Scientist: The target is a MaoC-like domain-containing protein from Actinomycetes, possibly just one domain of it. Its sequence is: MTTTSPISVGTQLPAVARQPDATQLFIYSAAAWNAHRIHIHREQARAEGHRDLVVQGSLQGAWLADLAASWAGEHGRVRRVHFRNTGTAYVDEELTVSGEVTAVRMLPDGCTEAELALQVAGPDGVTAKGGATVVLPAGEQQ

The starting design is a 64-residue minibinder: EEEELTITIDNGEVEIEAPDVDDLSEDALGALVSAASKDPKAAKKARKAAKRLIRRLRRRRRRR

Structure prediction before any mutation:
Amino acid sequence: MTTTSPISVGTQLPAVARQPDATQLFIYSAAAWNAHRIHIHREQARAEGHRDLVVQGSLQGAWLADLAASWAGEHGRVRRVHFRNTGTAYVDEELTVSGEVTAVRMLPDGCTEAELALQVAGPDGVTAKGGATVVLPAGEQQ
Amino acid sequence: EEEELTITIDNGEVEIEAPDVDDLSEDALGALVSAASKDPKAAKKARKAAKRLIRRLRRRRRRR
Repeated sequence: MTTTSPISVGTQLPAVARQPDATQLFIYSAAAWNAHRIHIHREQARAEGHRDLVVQGSLQGAWLADLAASWAGEHGRVRRVHFRNTGTAYVDEELTVSGEVTAVRMLPDGCTEAELALQVAGPDGVTAKGGATVVLPAGEQQ
Repeated sequence: EEEELTITIDNGEVEIEAPDVDDLSEDALGALVSAASKDPKAAKKARKAAKRLIRRLRRRRRRR
């Protein structure tokens, strides 16, 4: 019987590319009830010193959560997600959502708990940084 | 100091810790939980937890 190794520290999550346009930022602002003008009004964003519309911090948080949940798979779950914004992400620029396993431990019930370091990075560097705790069922592999 | 937004989902309960930031809303926090959890009840609980958090943050602002 061939078994796959348990998840290990240093395992890279598959990266996801995001490139939101102005319509997507507007739709997210509506869904999140966030009318801050730097996300939807280009002239206001530029008046505040930004080169273009600003991607919402919470949208980037949702991308981090989605990466963790997608990696956890159908039978896993996210127990915790946390993040802070560390820079500005802009409309129409390619952003990379990525992650790495930083810790693994077995829980008393036999499930595996993994800690993830997560980030969003754009052309100017990291724009959101955080992590997640994922619980995987016993004996399952990713 | 670096302040983080943290959402914890455990045993069907949702806890939220967050800095006082301009774009924080019940709907934004619900969306975050929905991205993290397949359980629709978690999103509903997230909105309730978010409402209590936002009310608490508004009280702190009024004291200033």

Where does it sit?

Colleague: In the model, the binder's first strand pairs with a target strand, making backbone hydrogen bonds to Arg79, Val81 and Phe83. Its first helix lies against the target's Ala32, Trp33, Gly61, Ala62, Asp66 and Val78. The structures are computed, and so is every verdict on whether a change strengthens binding, weakens it or leaves it alone; nothing here is measured. Each variant is compared with the working design, the best so far, and its mutations carry forward only if it does better.

Scientist: What happens when the binder gets S25R and L32A?

Colleague: The predicted effect is strongly negative. The binder's Ser25, in a loop, hydrogen-bonded to the backbone of target Ala32, while its helical Leu32 rested on the target's Gly61, Ala62 and Phe83. The variant has no reliable pose. Alanine probably leaves that hydrophobic patch underfilled, though arginine could also disrupt the loop.

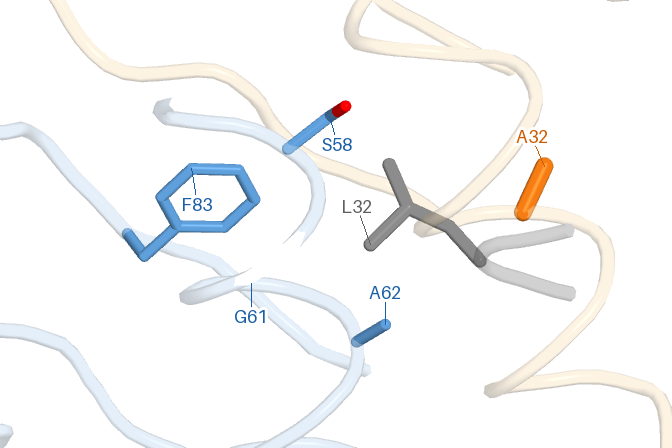
L32A near target Ser58, Gly61, Ala62 and Phe83, with the old side chain gray, the new one orange and target residues blue. These views use one predicted model apiece and draw its polar contacts as dashes; only those that persist from model to model count as bonds in the text.

Scientist: And D22Y with D27L?

Colleague: Predicted binding is reduced. In the binder's loop, Asp22 only grazed target His36, whereas tyrosine packs on the target's Phe83 and Asn85 and hydrogen-bonds to the latter. But leucine at helix position 27 keeps only target Ala32, losing Trp33. The binder's Leu32 also trades target Phe83 for Ser58. Those losses may outweigh the new contacts.

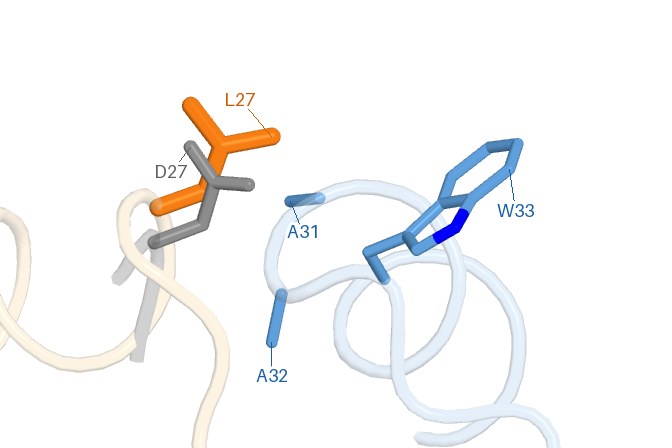
D27L beside target Ala31, Ala32 and Trp33.

Scientist: How about E4Q and D27K?

Colleague: That pair is predicted to be harmful. Glutamine, just before the binder's strand, keeps glutamate's hydrogen bond to target His82 but no longer lies against Arg84, perhaps because the attracting negative charge is gone. Lysine touches the target's Ala31 and Ala32 instead of Ala32 and Trp33.

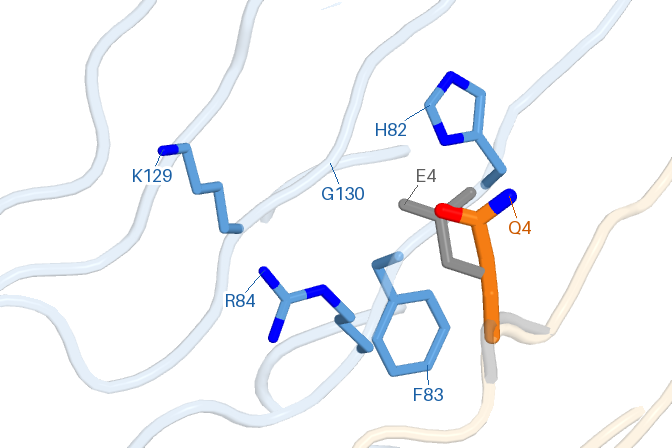
E4Q with target His82, Phe83, Arg84 and Lys129.

Scientist: What do E2M and L5F do?

Colleague: Their predicted effect is negative. Near the binder's N-terminus, methionine reaches target Asn85, where glutamate merely brushed Arg84. In the strand, phenylalanine keeps leucine's backbone bond and packing with target Phe83. The contacts don't explain the decline.

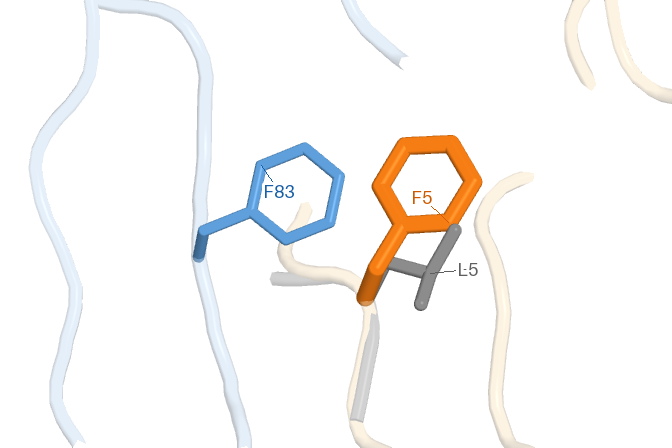
L5F next to target Phe83.

Scientist: Suppose the mutations are A35L and K38N.

Colleague: Predicted binding is sharply reduced, and the binder cannot be placed with confidence. Its helical Ala35 sat against the target's Ala62 and Asp66, and its Lys38, in the following loop, hydrogen-bonded to the backbone of target Gly73. Leucine may be too bulky, or asparagine too short.

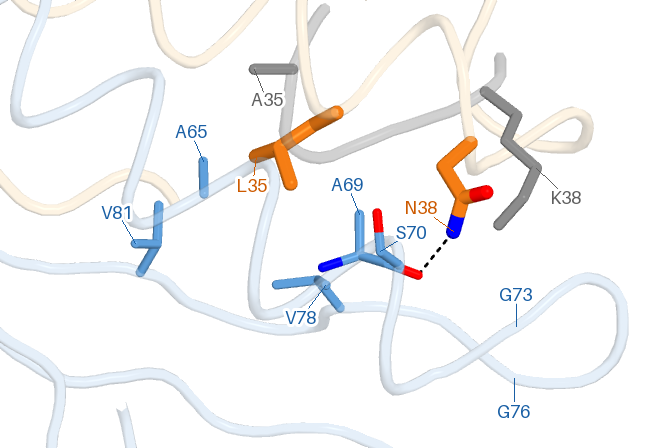
A35L and K38N among target Ala65, Ala69, Ser70, Gly73 and Val78.

Scientist: What about A28L and A36M, both in the helix?

Colleague: They are predicted to be very harmful. The binder's Ala28 lightly touched the target's Tyr28, Ala32 and Ser58, but leucine finds no lasting contact. Methionine keeps alanine's contact with target Val78 and adds Arg80. Larger side chains might keep the helix from seating closely.

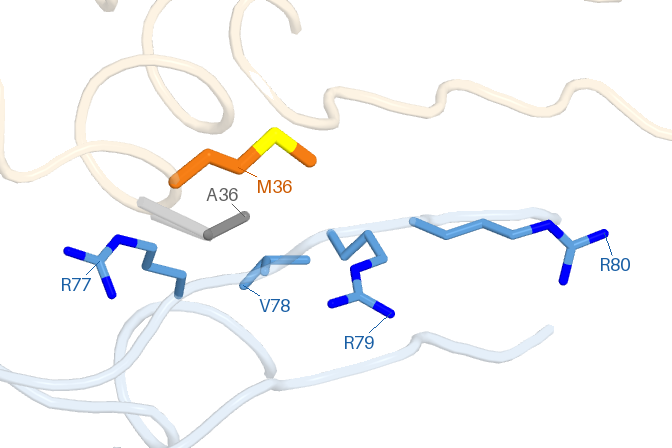
A36M near target Arg77, Val78, Arg79 and Arg80, with the old binder laid onto the new pose.

Scientist: And E3Y together with D27S?

Colleague: The predicted effect is heavily negative, leaving no trustworthy pose. The binder's Glu3, in the N-terminal loop, hardly met target Arg84, while its Asp27 leaned on the target's Ala32 and Trp33. Serine may be too short to replace that packing, but the tyrosine could also be responsible.

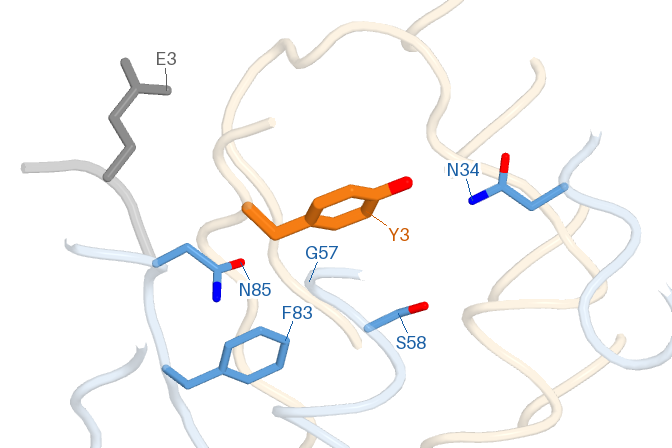
E3Y with target Asn34, Ser58, Phe83 and Asn85, the variant laid onto the earlier design's pose.

Scientist: How does the design fare with E2D and D27I?

Colleague: Predicted binding is greatly reduced. Aspartate at position 2 loses glutamate's faint contact with target Arg84. Isoleucine holds target Ala32 but not Trp33, while the binder's Leu32 gains target Ser58. These shifts look modest for so large a drop.

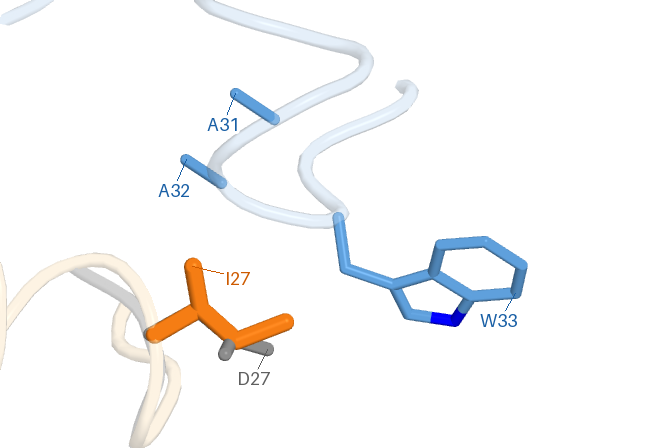
D27I beside target Ala31, Ala32 and Trp33.

Scientist: What comes of D23E and A36L?

Colleague: The combination is predicted to be severely harmful, and its placement is uncertain. The binder's loop residue Asp23 just skimmed target Asn34, and its Ala36 rested on target Val78. As with methionine, leucine may need more room than position 36 offers.

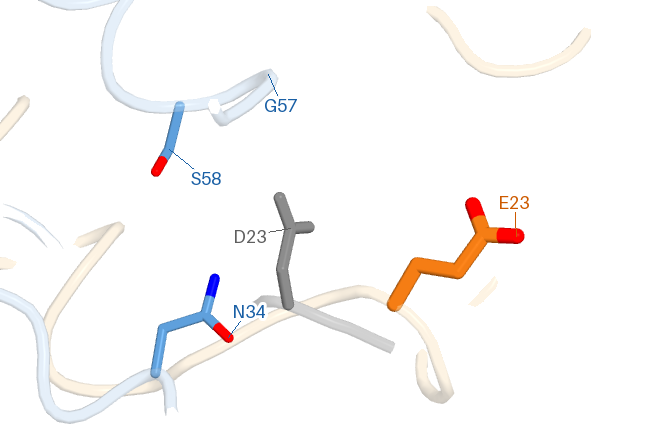
D23E near target Asn34, Gly57 and Ser58, the variant laid onto the earlier design's pose.

Scientist: And L5M with L32E?

Colleague: This variant has a large negative predicted effect and no dependable pose. Both binder leucines packed on target Phe83, one from the strand and one from the helix. Methionine stays hydrophobic, but glutamate would bring a charge to the nonpolar patch around the target's Gly61 and Ala62, a plausible cost.

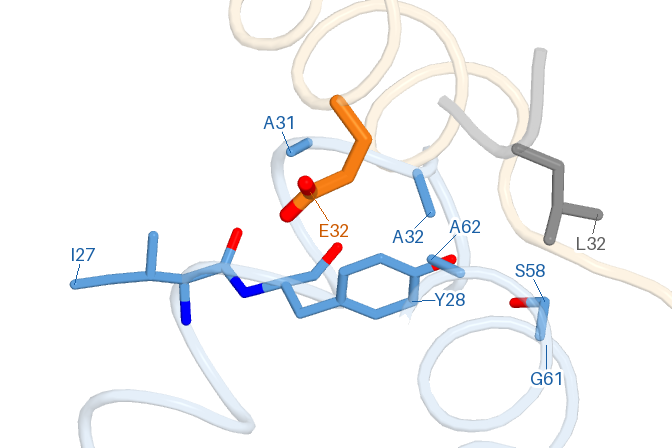
L32E among target Tyr28, Ala32, Ser58, Gly61 and Ala62, the variant laid onto the earlier design's pose.

Scientist: What about I7G and A36V?

Colleague: Predicted binding is much reduced, again without a convincing pose. The binder's Ile7 paired with target Val81 through its backbone. Glycine can form that bond, but its flexibility tends to destabilize strands. Valine, meanwhile, adds a branch where alanine fitted against target Val78.

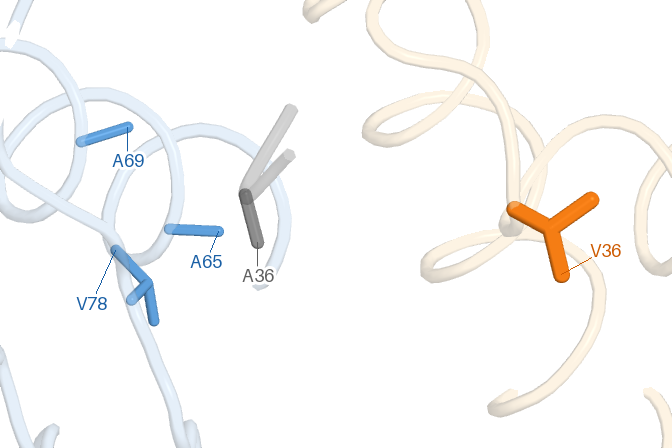
A36V with target Ala65, Ala69 and Val78, the variant laid onto the earlier design's pose.

Scientist: How about T8E and L32I?

Colleague: The predicted effect is positive, so both enter the working design. On the binder's strand, Thr8 scarcely touched the target's Arg79 and Arg80; glutamate packs on Arg80 and forms a salt bridge with it. Isoleucine retains the target's Gly61, Ala62 and Phe83 and adds Ser58, while the binder's Ala35 picks up target Ala65. Charge pairing and a snugger helix could both contribute.

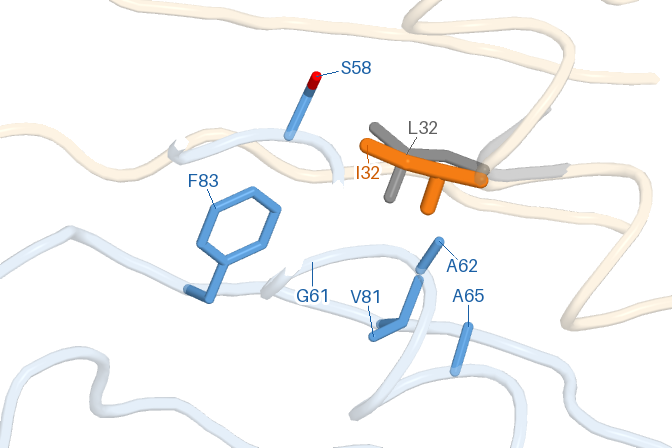
L32I among target Ser58, Gly61, Ala62, Ala65, Val81 and Phe83.

Scientist: From there, what do D23R and D27I do?

Colleague: They are predicted to be highly harmful. The binder's Asp23 lay at the fringe of the target's Asn34 and His39, and arginine keeps no stable contact. At position 27, aspartate now packs only on target Ala32, as does isoleucine. Reversing the loop's charge may matter, though the contacts reveal little.

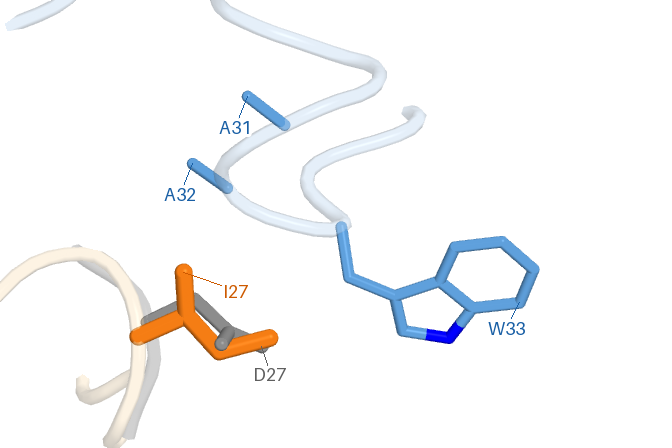
D27I next to target Ala31, Ala32 and Trp33.

Scientist: And D23E with K38Q?

Colleague: Predicted binding is reduced. Glutamate keeps aspartate's glancing contacts with the target's Asn34 and His39 and adds one with Gly57. The binder's Lys38, by now only brushing target Gly73 and Glu74, gives way to a glutamine with no persistent partner. Losing a positive charge near that acidic residue might contribute.

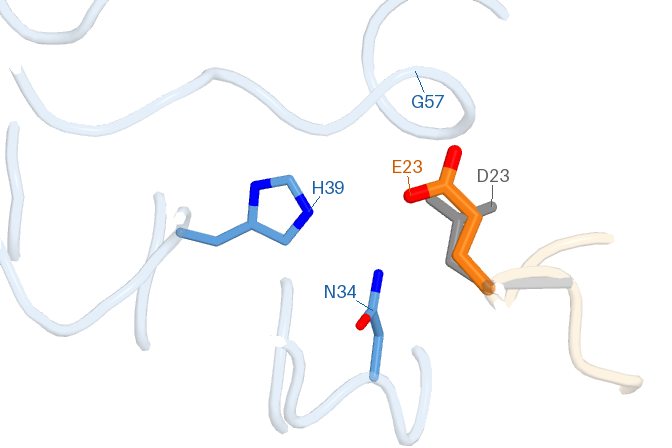
D23E near target Asn34, His39 and Gly57.

Scientist: What happens with I7T and D27L?

Colleague: The predicted effect is strongly negative, and no pose is reliable. The binder's Ile7 was backbone-bonded to target Val81, and its Asp27 touched target Ala32. Threonine suits strands but is less hydrophobic than isoleucine, which could loosen local packing. Leucine at 27 may share the blame.

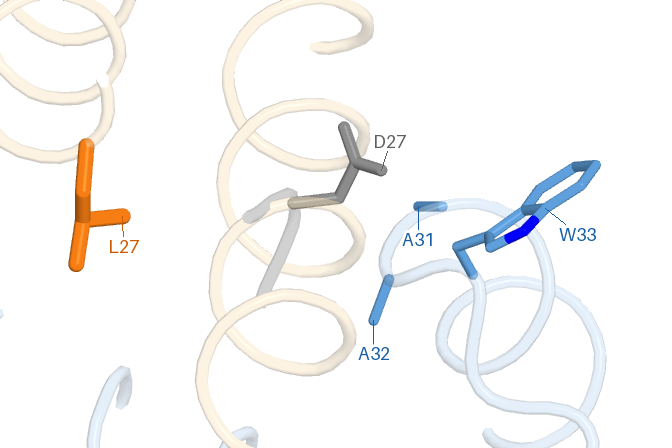
D27L beside target Ala31, Ala32 and Trp33, the variant laid onto the earlier design's pose.

Scientist: And the neighboring mutations D27Q and A28S?

Colleague: These are predicted to be helpful, and the working design takes both. Glutamine reaches the target's Trp33 as well as Ala32, restoring a contact that aspartate no longer made. Its longer, neutral, polar side chain may suit that spot. Serine keeps alanine's light contacts with the target's Tyr28, Ala32 and Ser58, and its share of the gain is unknown.

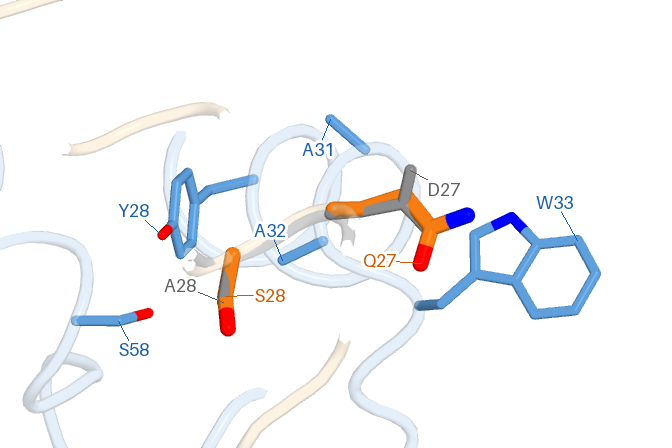
D27Q and A28S with target Tyr28, Ala31, Ala32, Trp33 and Ser58.

Scientist: What about E4Q and T6H?

Colleague: Predicted binding is reduced. This time glutamine retains all of glutamate's contacts with the target's His82, Phe83 and Arg84, and adds a hydrogen bond to the Phe83 backbone. On the binder's strand, Thr6 packed on target Arg80 and His82; histidine keeps His82 and hydrogen-bonds to Arg80. The contacts give no clear reason, though the lost negative charge is a candidate.

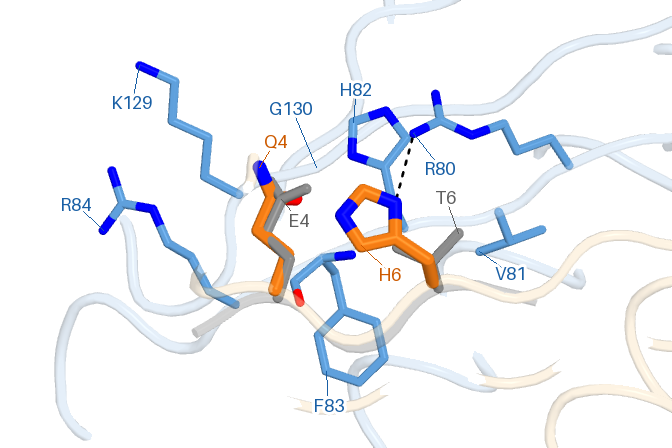
E4Q and T6H along target Arg80, Val81, His82, Phe83 and Arg84.

Scientist: How do E4L and I9V turn out?

Colleague: The pair is predicted to be very harmful. Leucine still lies against the target's His82 and Phe83, but gives up the His82 hydrogen bond and the Arg84 contact. Valine preserves the strand's backbone bond to target Arg79, which the binder's Asp10 now touches too. A nonpolar side chain seems poorly matched to position 4's polar partners.

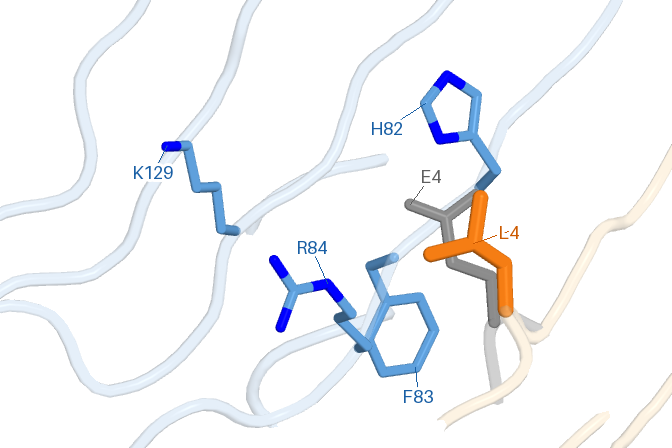
E4L with target His82, Phe83, Arg84 and Lys129.

Scientist: And E4D with I9A?

Colleague: Predicted binding is greatly reduced. Aspartate hydrogen-bonds to target His82 and makes a salt bridge with Arg84, but stops packing on His82. Alanine keeps the backbone bond to target Arg79, while the binder's Asp23 loses a hydrogen bond it had acquired with target Asn34. Charge at position 4 appears insufficient by itself; glutamate's length or isoleucine's bulk may also count.

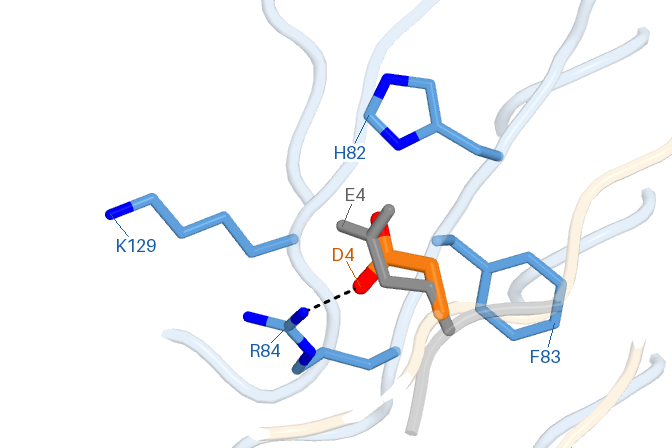
E4D near target His82, Phe83, Arg84 and Lys129.

Scientist: Which design is best overall?

Colleague: The one carrying T8E, D27Q, A28S and L32I. Its predicted binding is improved over the start, and its interface is modelled with confidence. The sequence is: EEEELTIEIDNGEVEIEAPDVDDLSEQSLGAIVSAASKDPKAAKKARKAAKRLIRRLRRRRRRR

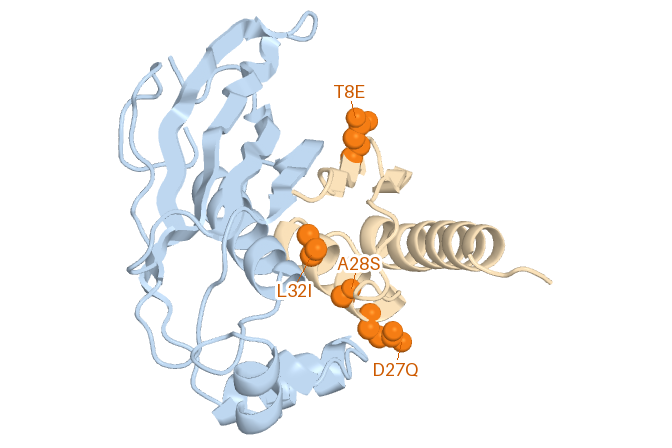
The whole final complex, with the target pale blue, the binder pale orange and side chains that differ from the start as orange spheres.

Scientist: So what does this target want from a binder?

Colleague: The predictions favor a paired strand and a closely seated helix, though every mutation came with a partner, so individual preferences are inferred. On the binder, Leu5, Ile7 and Ile9 supply backbone bonds to the target's Phe83, Val81 and Arg79. Glutamates at 4 and 8 meet target His82, Arg84 and Arg80, with Thr6 packing between them. The binder's Asp23 and Ser25 hydrogen-bond to target Asn34 and Ala32.

In the helix, the predictions favor glutamine at 27 against target Trp33, a small residue at 28, isoleucine at 32 over the patch formed by target Gly61, Ala62 and Phe83, and alanines at 35 and 36. They argue against enlarging those alanines, shrinking or charging position 32, placing leucine or isoleucine at 27, trimming the strand's isoleucines, or replacing the binder's Glu4.